# Reading a nanobody interface on a bacterial thermal regulator

The target was the bacterial lineage-specific thermal regulator protein, possibly a single domain of it, and the binder was a nanobody.

Target sequence: MATENLEKEMNRGFLQLVILIVLETPMYGYMMMKNMQEKGAVIEESTLYPLMRRLESQGLLTSRWDTSENKARKYYQITEEGKVVRDKLADIVRKQFMLVEKLKGGDIK

Starting nanobody: QVQLQESGGGLVQAGGSLRLSCATSTHISSFNSFAWFRQAPGKEREFVAVLYLKDGSTDYANSVKNRFTISRDNAKNTVYLQMNSLKPEDTAVYYCAANRGRSRYSYDFEYINWGQGTQVTVSS

Predicted starting complex, target first:
Amino acid sequence: MATENLEKEMNRGFLQLVILIVLETPMYGYMMMKNMQEKGAVIEESTLYPLMRRLESQGLLTSRWDTSENKARKYYQITEEGKVVRDKLADIVRKQFMLVEKLKGGDIK
Amino acid sequence: QVQLQESGGGLVQAGGSLRLSCATSTHISSFNSFAWFRQAPGKEREFVAVLYLKDGSTDYANSVKNRFTISRDNAKNTVYLQMNSLKPEDTAVYYCAANRGRSRYSYDFEYINWGQGTQVTVSS
């Protein structure tokens, strides 16, 4: 449907912000998916993991391996640089929301 | 149930090469990813390399980039770690690990299926 395609386009940058917000707390794959679902952020694993790897390659996330208890789990966490970017992106989203509301309110004719 | 068998370890001089093999009892395509980890005496097990099966992408620890290559042979149900330009610091027991768990995507980051390990010793 046309709505689904437009939604994907609108969400491209927004999901990266969501990831940066959630990963203030260190999380591994399942833990992150569960946390996001509980907060109403629905994202497919096929979308989430490439974004996490991209954000790590950009220095906005870091990761470590926890190899205790005969398991290996890769935890991701936001970096200090990532927090700066997160806060800038959050401000951009806020301004975009305010613009939409202003236009709907008829300030511009 | 799933069994992983590493082989190919041994003693090699610095600058030399070895290829490790990880044979699986189940068809390789039933897994999301394969990874190699290593453990030197007195140290924690550390990540070496990963192969994600759905898209064939790979990733490596910085200490082994451009020297190690992870690959697979589907017909033989085997994953390989080609280790070139070996250094004494690469001395460790090398473990193969496989992920077939909760995620149906090749990017799951949890490993609980391990081989028994194979010793690699690099002499100076």

The site spanned a helical surface (target G29, Y30, E45, S46, Y49 and R53), strands bearing W65, R73 and K74, and a loop containing T67, N70, K71 and A72. The nanobody met it mainly through CDR3, its third binding loop, with help from CDR2 and the framework. Numbering runs sequentially along each chain and follows no antibody convention.

Every structure and every effect on binding described here was computed, and none was measured. Each variant was built on the current lead, the best design up to that point, and compared with it.

## CDR3 between the helices and the strands

Following F109P+Y111F, the target was predicted to be bound better than by the starting design, and this variant became the current lead. In CDR3, F109 had only grazed the target, whereas proline rested against target W65. F111 kept the tyrosine's contact with W65 and its backbone hydrogen bond to target A72, and also packed against A72. Nanobody D108 gained a hydrogen bond to the backbone of target G29. Proline may have helped by stiffening the loop, though neither change was tested alone.

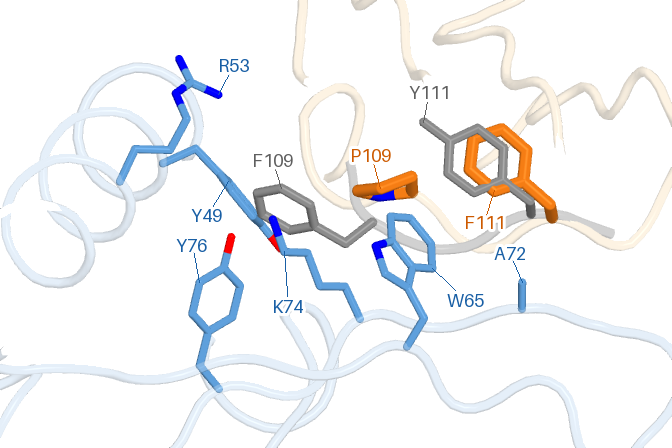
F109P+Y111F near target Y49, W65 and A72, with old side chains in gray, new ones in orange and target residues in blue. Throughout, dashed lines are the polar contacts of just the one model drawn; only those that persist from model to model count as bonds in the text.

The S106F+F111H variant's predicted affinity was far lower than the current lead's. S106 had hydrogen-bonded through its backbone to target E45, and F111 had lain against target W65 and A72. No reliable binding arrangement emerged, so there were no new contacts to read. Either the added bulk or the more polar ring could have been responsible.

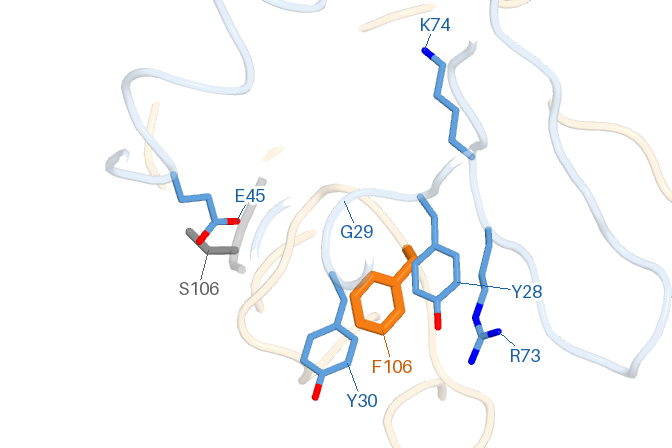
S106F, laid onto the earlier design's pose, near target Y30, E45 and R73.

Compared with the current lead, the binder carrying Y105V+F111L showed a large predicted loss of affinity. Y105 had covered target Y30 and M33, and F111 had met W65. The variant could not be placed with confidence. Both replacements were hydrophobic, which suggests that greasiness alone could not stand in for at least one of these flat rings.

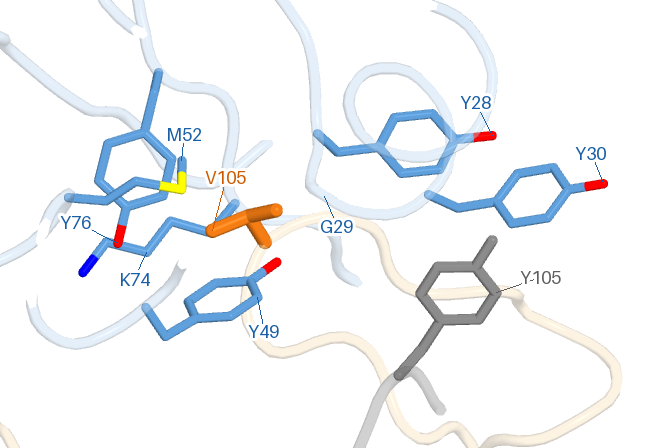
Y105V, laid onto the earlier design's pose, near target G29, Y30 and Y49.

As a variant of the current lead, Y107A+P109G was predicted to bind about equally well and was not adopted. Y107 had leaned on target E45 and Y49, but alanine only brushed Y49. Glycine gave up the proline's contact with target W65, and nanobody D108 lost its backbone partners, target G29 and Y30. The contacts do not explain why these losses cost so little.

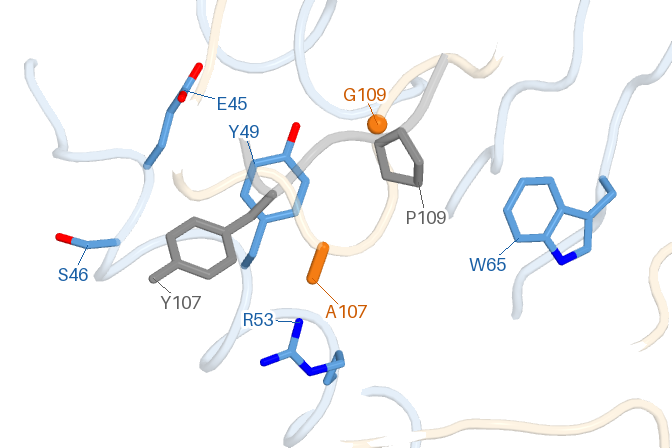
Y107A+P109G beside target E45, Y49 and W65.

In terms of predicted binding, D55N+D108Y was neither a gain nor a loss, so the current lead stayed. Neutralizing D55 in CDR2 removed a salt bridge to target R53. Tyrosine at 108 exchanged the aspartate's hydrogen bonds to the target's G29 and Y30 backbone for broader packing against G29, M33, E45, L48 and Y49. The new packing may have offset the lost polar bonds.

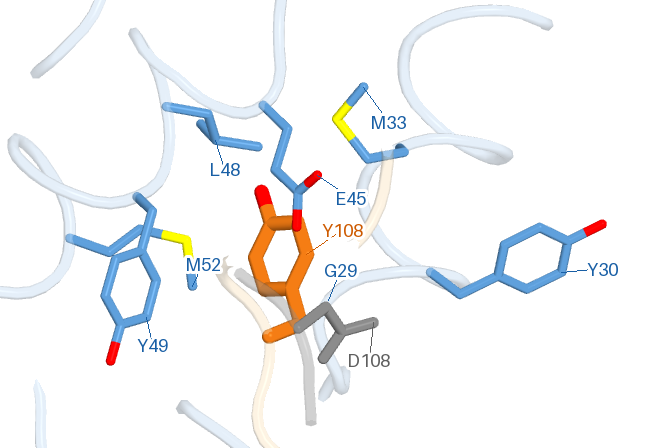
D108Y among target G29, M33, E45, L48 and Y49.

Following Y107Q+D108G+E110G+F111Q, the target was expected to be bound far worse than by the current lead. The changes removed side chains that had engaged target Y49, G29, R73 and W65, respectively, including the salt bridge from E110 to R73. No trustworthy complex was obtained. Glycines may also have loosened the loop, but the blame cannot be divided.

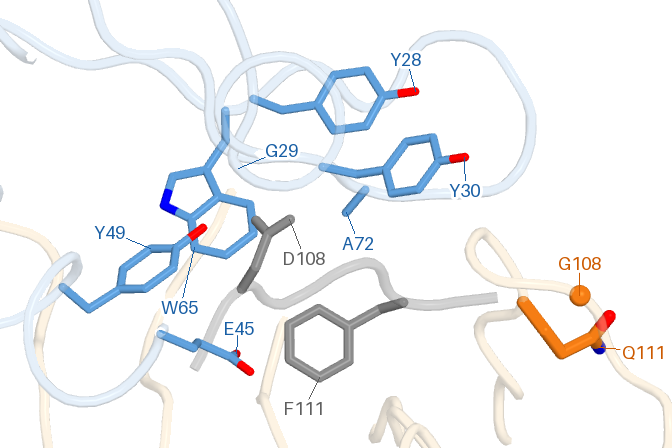
D108G and F111Q, laid onto the earlier design's pose, near target G29, Y30, W65 and A72.

The computed affinity of R102G+F111D was far below the current lead's. R102 had touched and hydrogen-bonded to target Y30, and glycine had no side chain to offer it. The variant's placement was uncertain. In the old arrangement, D111 would have faced target W65 and A72, a largely nonpolar surface that would poorly repay stripping water from a charge.

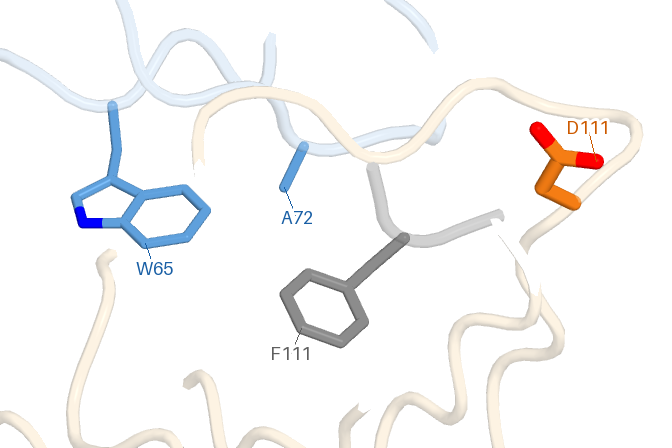
F111D, laid onto the earlier design's pose, beside target W65 and A72.

In comparison to the current lead, Y107W+D108M+P109I+F111V showed a predicted loss of affinity. The nanobody settled differently, with W107 spreading across target G29, M33, L48, Y49, M52 and Y76, and I109 still meeting W65. However, M108 lacked the aspartate's hydrogen bonds, and V111 lost both the packing against target W65 and the backbone bond to A72. The tryptophan's broad contact apparently did not make up for the rest.

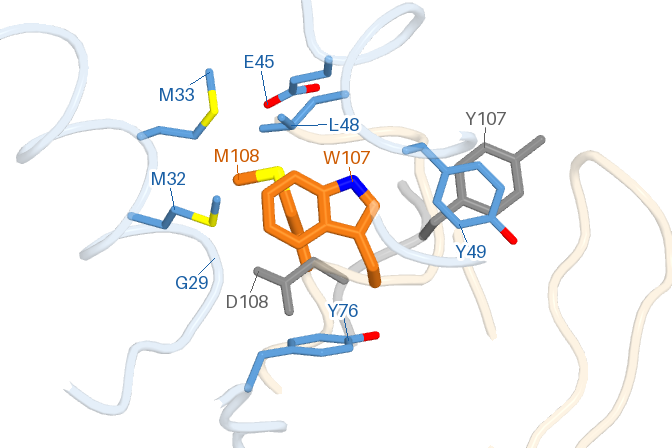
Y107W+D108M near target M33, L48 and Y49, with the old binder laid onto the new pose.

As a variant of the current lead, R102S+R104S+P109F+E110D was a weaker predicted binder. S102 let go of target Y30, while position 104 remained marginal. The shorter acid at 110 made no salt bridge to target R73. The binder was repositioned, and F109 took over the contact with target W65 and the backbone bond to A72, both of which nanobody F111 lost. The new ring thus displaced an existing interaction.

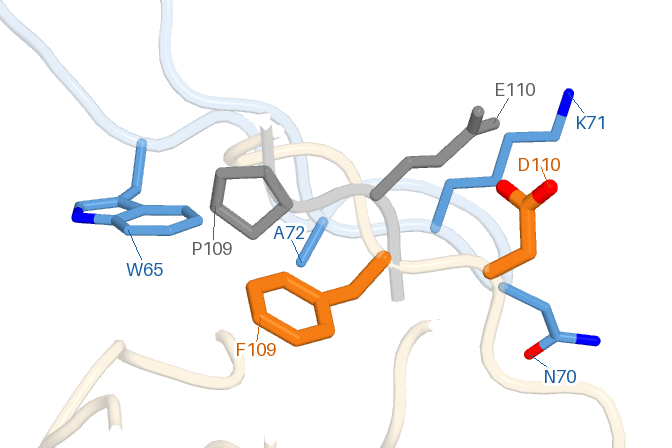
P109F+E110D near target W65, K71 and A72, with the old binder laid onto the new pose.

## CDR2 and the flanks of CDR3

In terms of predicted binding, S57I+Y105F was an improvement, and it became the current lead. Isoleucine in CDR2 only skimmed target R53, as serine had. F105 stayed against target Y30 and M33, so that packing needed no hydroxyl, although the position's backbone bond to target E45 disappeared. Nanobody P109 also eased away from target W65. These contacts offer no clear reason for the gain.

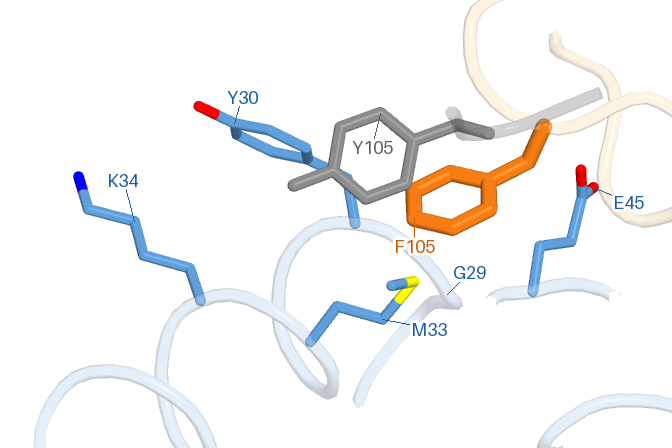
Y105F beside target Y30, M33 and E45.

Following D55L+I112V, the target was predicted to be bound worse than by the current lead. Position 55 had no lasting partner before or after, since D55's bridge to target R53 was absent in this lead. Valine preserved the isoleucine's contact with target K71, and nanobody E110 even gained a salt bridge to that lysine. The decline is not evident from the contacts.

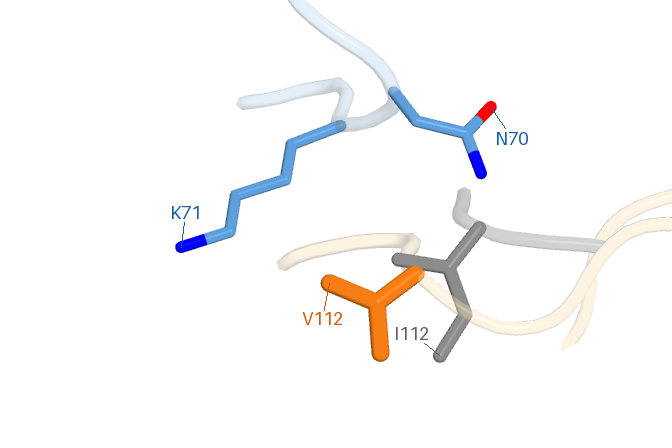
I112V next to target N70 and K71.

The I57F+F111L variant's modelled affinity was far lower than the current lead's. I57 had been only lightly involved with target R53, whereas F111 had been seated against target W65 and A72. No dependable complex was found. Both variants with leucine at 111 ended this way, casting suspicion on it, though each had a second change.

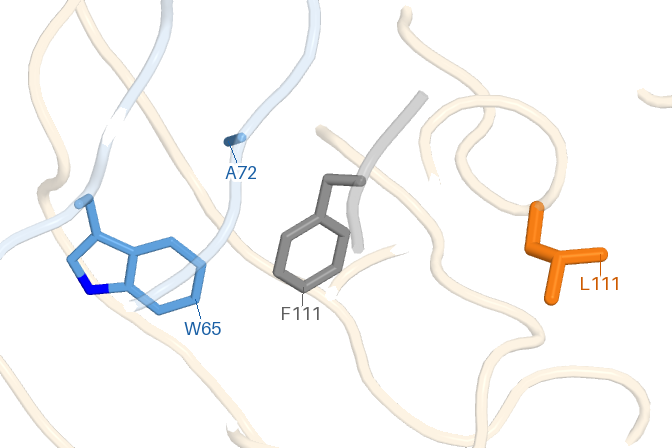
F111L, laid onto the earlier design's pose, beside target W65 and A72.

Compared with the current lead, the binder carrying F111A+I112V showed a predicted drop in affinity. A111 lost touch with target W65 and A72, and V112 with K71. As the nanobody moved, framework F37 left target W65 and framework R45 lost its backbone bond to target T67, while CDR3 made new bonds to target E45. The ring at 111 may therefore have helped to position the framework too.

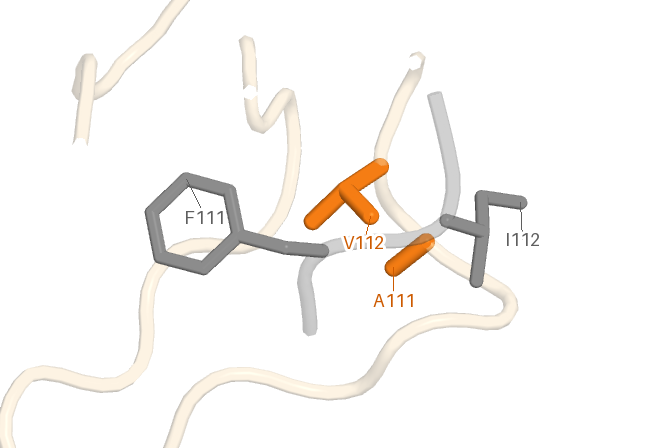
F111A+I112V, with the old binder laid onto the new pose and no target residue near enough to draw.

As a variant of the current lead, S33A+V50I+R102K+I112V was a stronger predicted binder, and all its changes were carried forward. Position 33 in CDR1 and position 102 had no persistent target partner before or after, and V112 kept the contact with target K71. In CDR2, the longer I50 reached target W65, which valine had not. Nanobody D55 regained its bridge to target R53, although CDR3 lost backbone bonds to target E45. Fuller enclosure of W65 is a plausible cause, but V50I was never isolated.

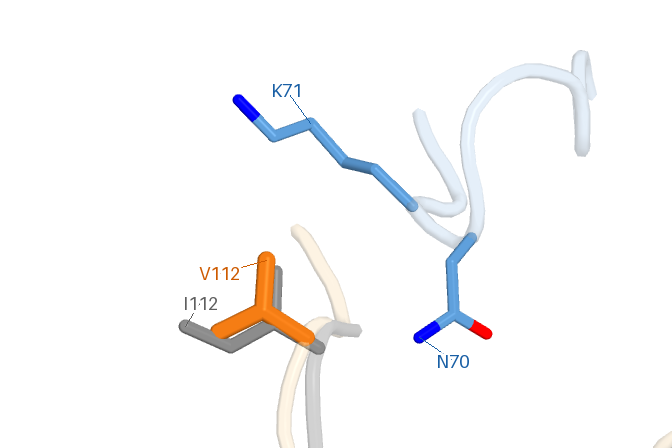
I112V alongside target N70 and K71.

## Charged and aromatic contacts across the site

In terms of predicted binding, I57D+R104F+D108Y+F111Y was a large step backward from the current lead. D57 turned packing against target R53 into a salt bridge, but the nanobody was reoriented. F104 lost the arginine's contact with target Y30, Y108 touched Y30 without the aspartate's hydrogen bonds, and Y111 left W65 and A72. Nanobody E110 lost its bridge to target R73, and nanobody D59 came near target E56, a probable repulsion.

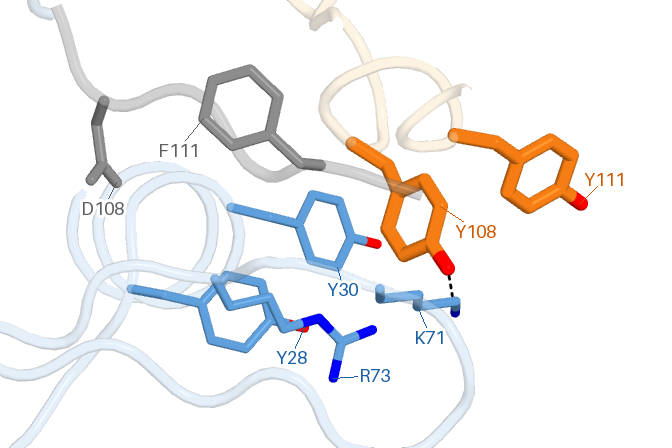
D108Y+F111Y near target Y30, K71 and R73, with the old binder laid onto the new pose.

Following I57W+R104G+P109R+V112K, the target was expected to be bound far worse than by the current lead. W57 still met target R53, but G104 lost Y30 and K112 lost K71, possibly repelled by its like charge. In the altered arrangement, R109 reached target Y30 and bridged to E45, far from the proline's light contact with W65. Nanobody Y107 and D108 lost packing against the helices, and the new salt bridge evidently did not compensate.

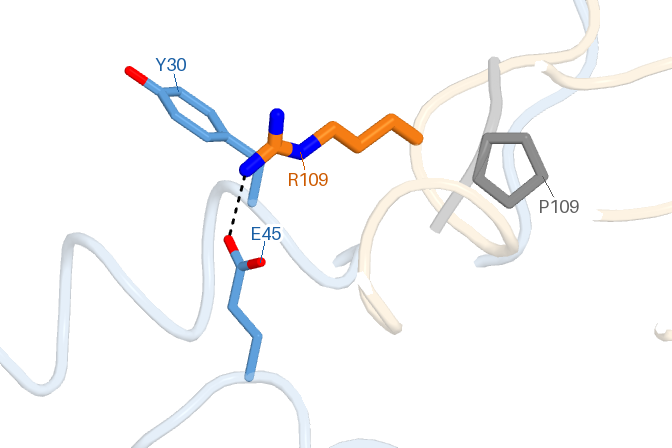
P109R beside target Y30 and E45.

The D55A+F111Y variant's predicted affinity was much lower than the current lead's. Alanine removed the salt bridge to target R53, and Y111 only brushed target K71, abandoning W65 and A72. Tyrosine had contacted both of those residues in the starting design, so its hydroxyl was not simply forbidden. Its fit may have depended on the surrounding loop, and the lost bridge may have contributed.

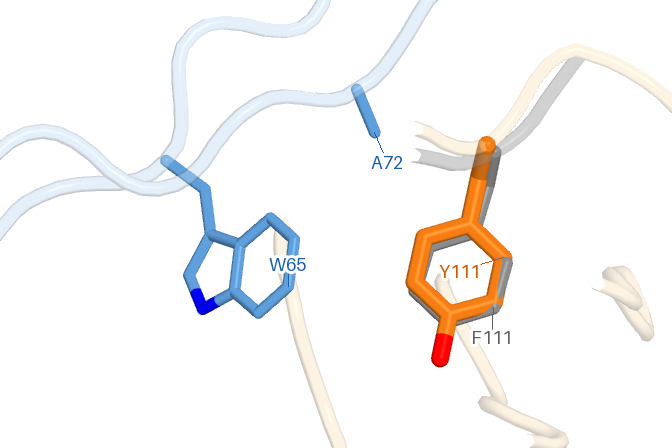
F111Y with target W65 and A72.

In comparison to the current lead, K54R+D55V+R104Y+P109F showed a large computed loss of affinity. Position 54 stayed clear of the target, V55 could not bridge to target R53, and Y104 lost the contact with Y30. Unlike proline, F109 lodged against target Y49, K74 and Y76, with a backbone bond to K74. Meanwhile, nanobody D108 lost its hydrogen bonds to target G29 and Y30, perhaps because the loop rearranged around the ring.

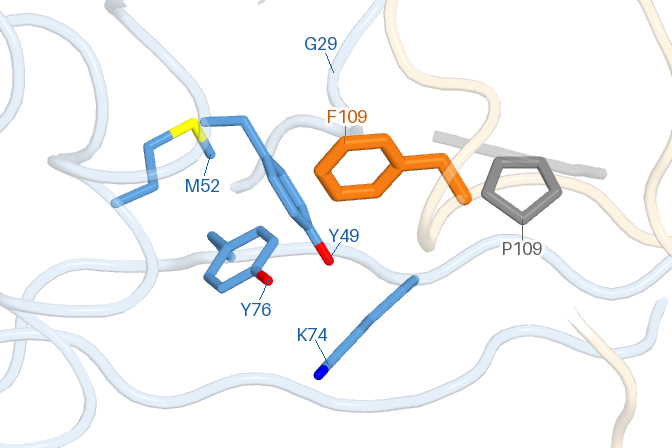
P109F among target Y49, K74 and Y76.

As a variant of the current lead, Y107D+E110H was predicted to be a weaker binder. D107 kept target Y49 and bridged to R53, but gave up the tyrosine's packing against E45 and S46. H110 still touched target R73, with a hydrogen bond replacing the salt bridge. Since Y107A had been tolerated alongside P109G, the cost more likely came from the altered charges than from losing the ring.

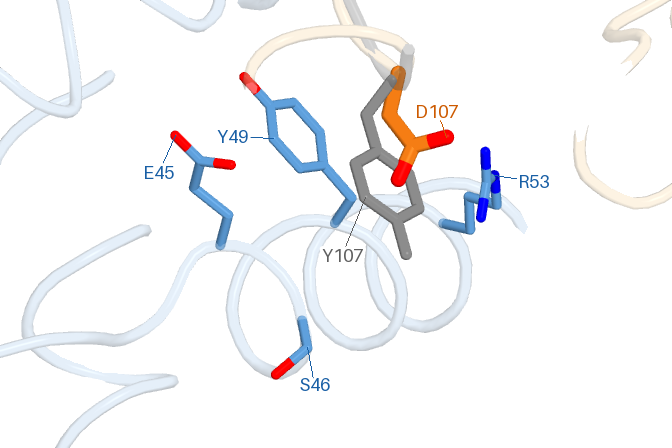
Y107D near target E45, S46, Y49 and R53.

## The interface as a whole

The best design overall carried S33A+V50I+S57I+R102K+Y105F+F109P+Y111F+I112V. It was predicted to bind far better than the starting nanobody, with moderate confidence in the modelled interface.

Final nanobody: QVQLQESGGGLVQAGGSLRLSCATSTHISSFNAFAWFRQAPGKEREFVAILYLKDGITDYANSVKNRFTISRDNAKNTVYLQMNSLKPEDTAVYYCAANRGKSRFSYDPEFVNWGQGTQVTVSS

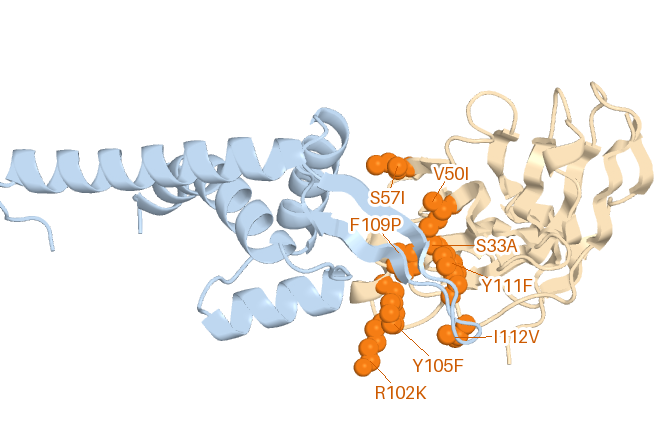
The final complex, with the target in pale blue, the binder in pale orange and side chains that differ from the start as orange spheres.

The predictions favor a hydrophobic enclosure for target W65, supplied by nanobody F37, F47, I50 and F111. Phenylalanine at 111 also lay against target A72 and made a backbone bond to it. Every variant that replaced it fared worse, although always with other changes present. Nearby, the target's loop was held by nanobody R45 at T67 and N70, W114 at N70 and A72, and a branched hydrophobic residue at 112 against K71.

Around this core, the predictions favor acids facing the target's basic residues: nanobody E110 with R73, D55 with R53 and D59 with K74. On the helical side, nanobody R104 met target Y30, Y107 covered E45, S46 and Y49, and D108 bonded to the backbone of G29 and Y30. Positions 55, 107 and 108 appeared more negotiable, since each was replaced in a variant with no predicted loss.

The predictions argue against small, aliphatic or polar replacements for F111, against shortening or neutralizing E110, and against bulky residues at 109, where proline was retained. These are inferences from combined changes, but they share a lesson: new rings and salt bridges did not pay when they came at the expense of the existing fit.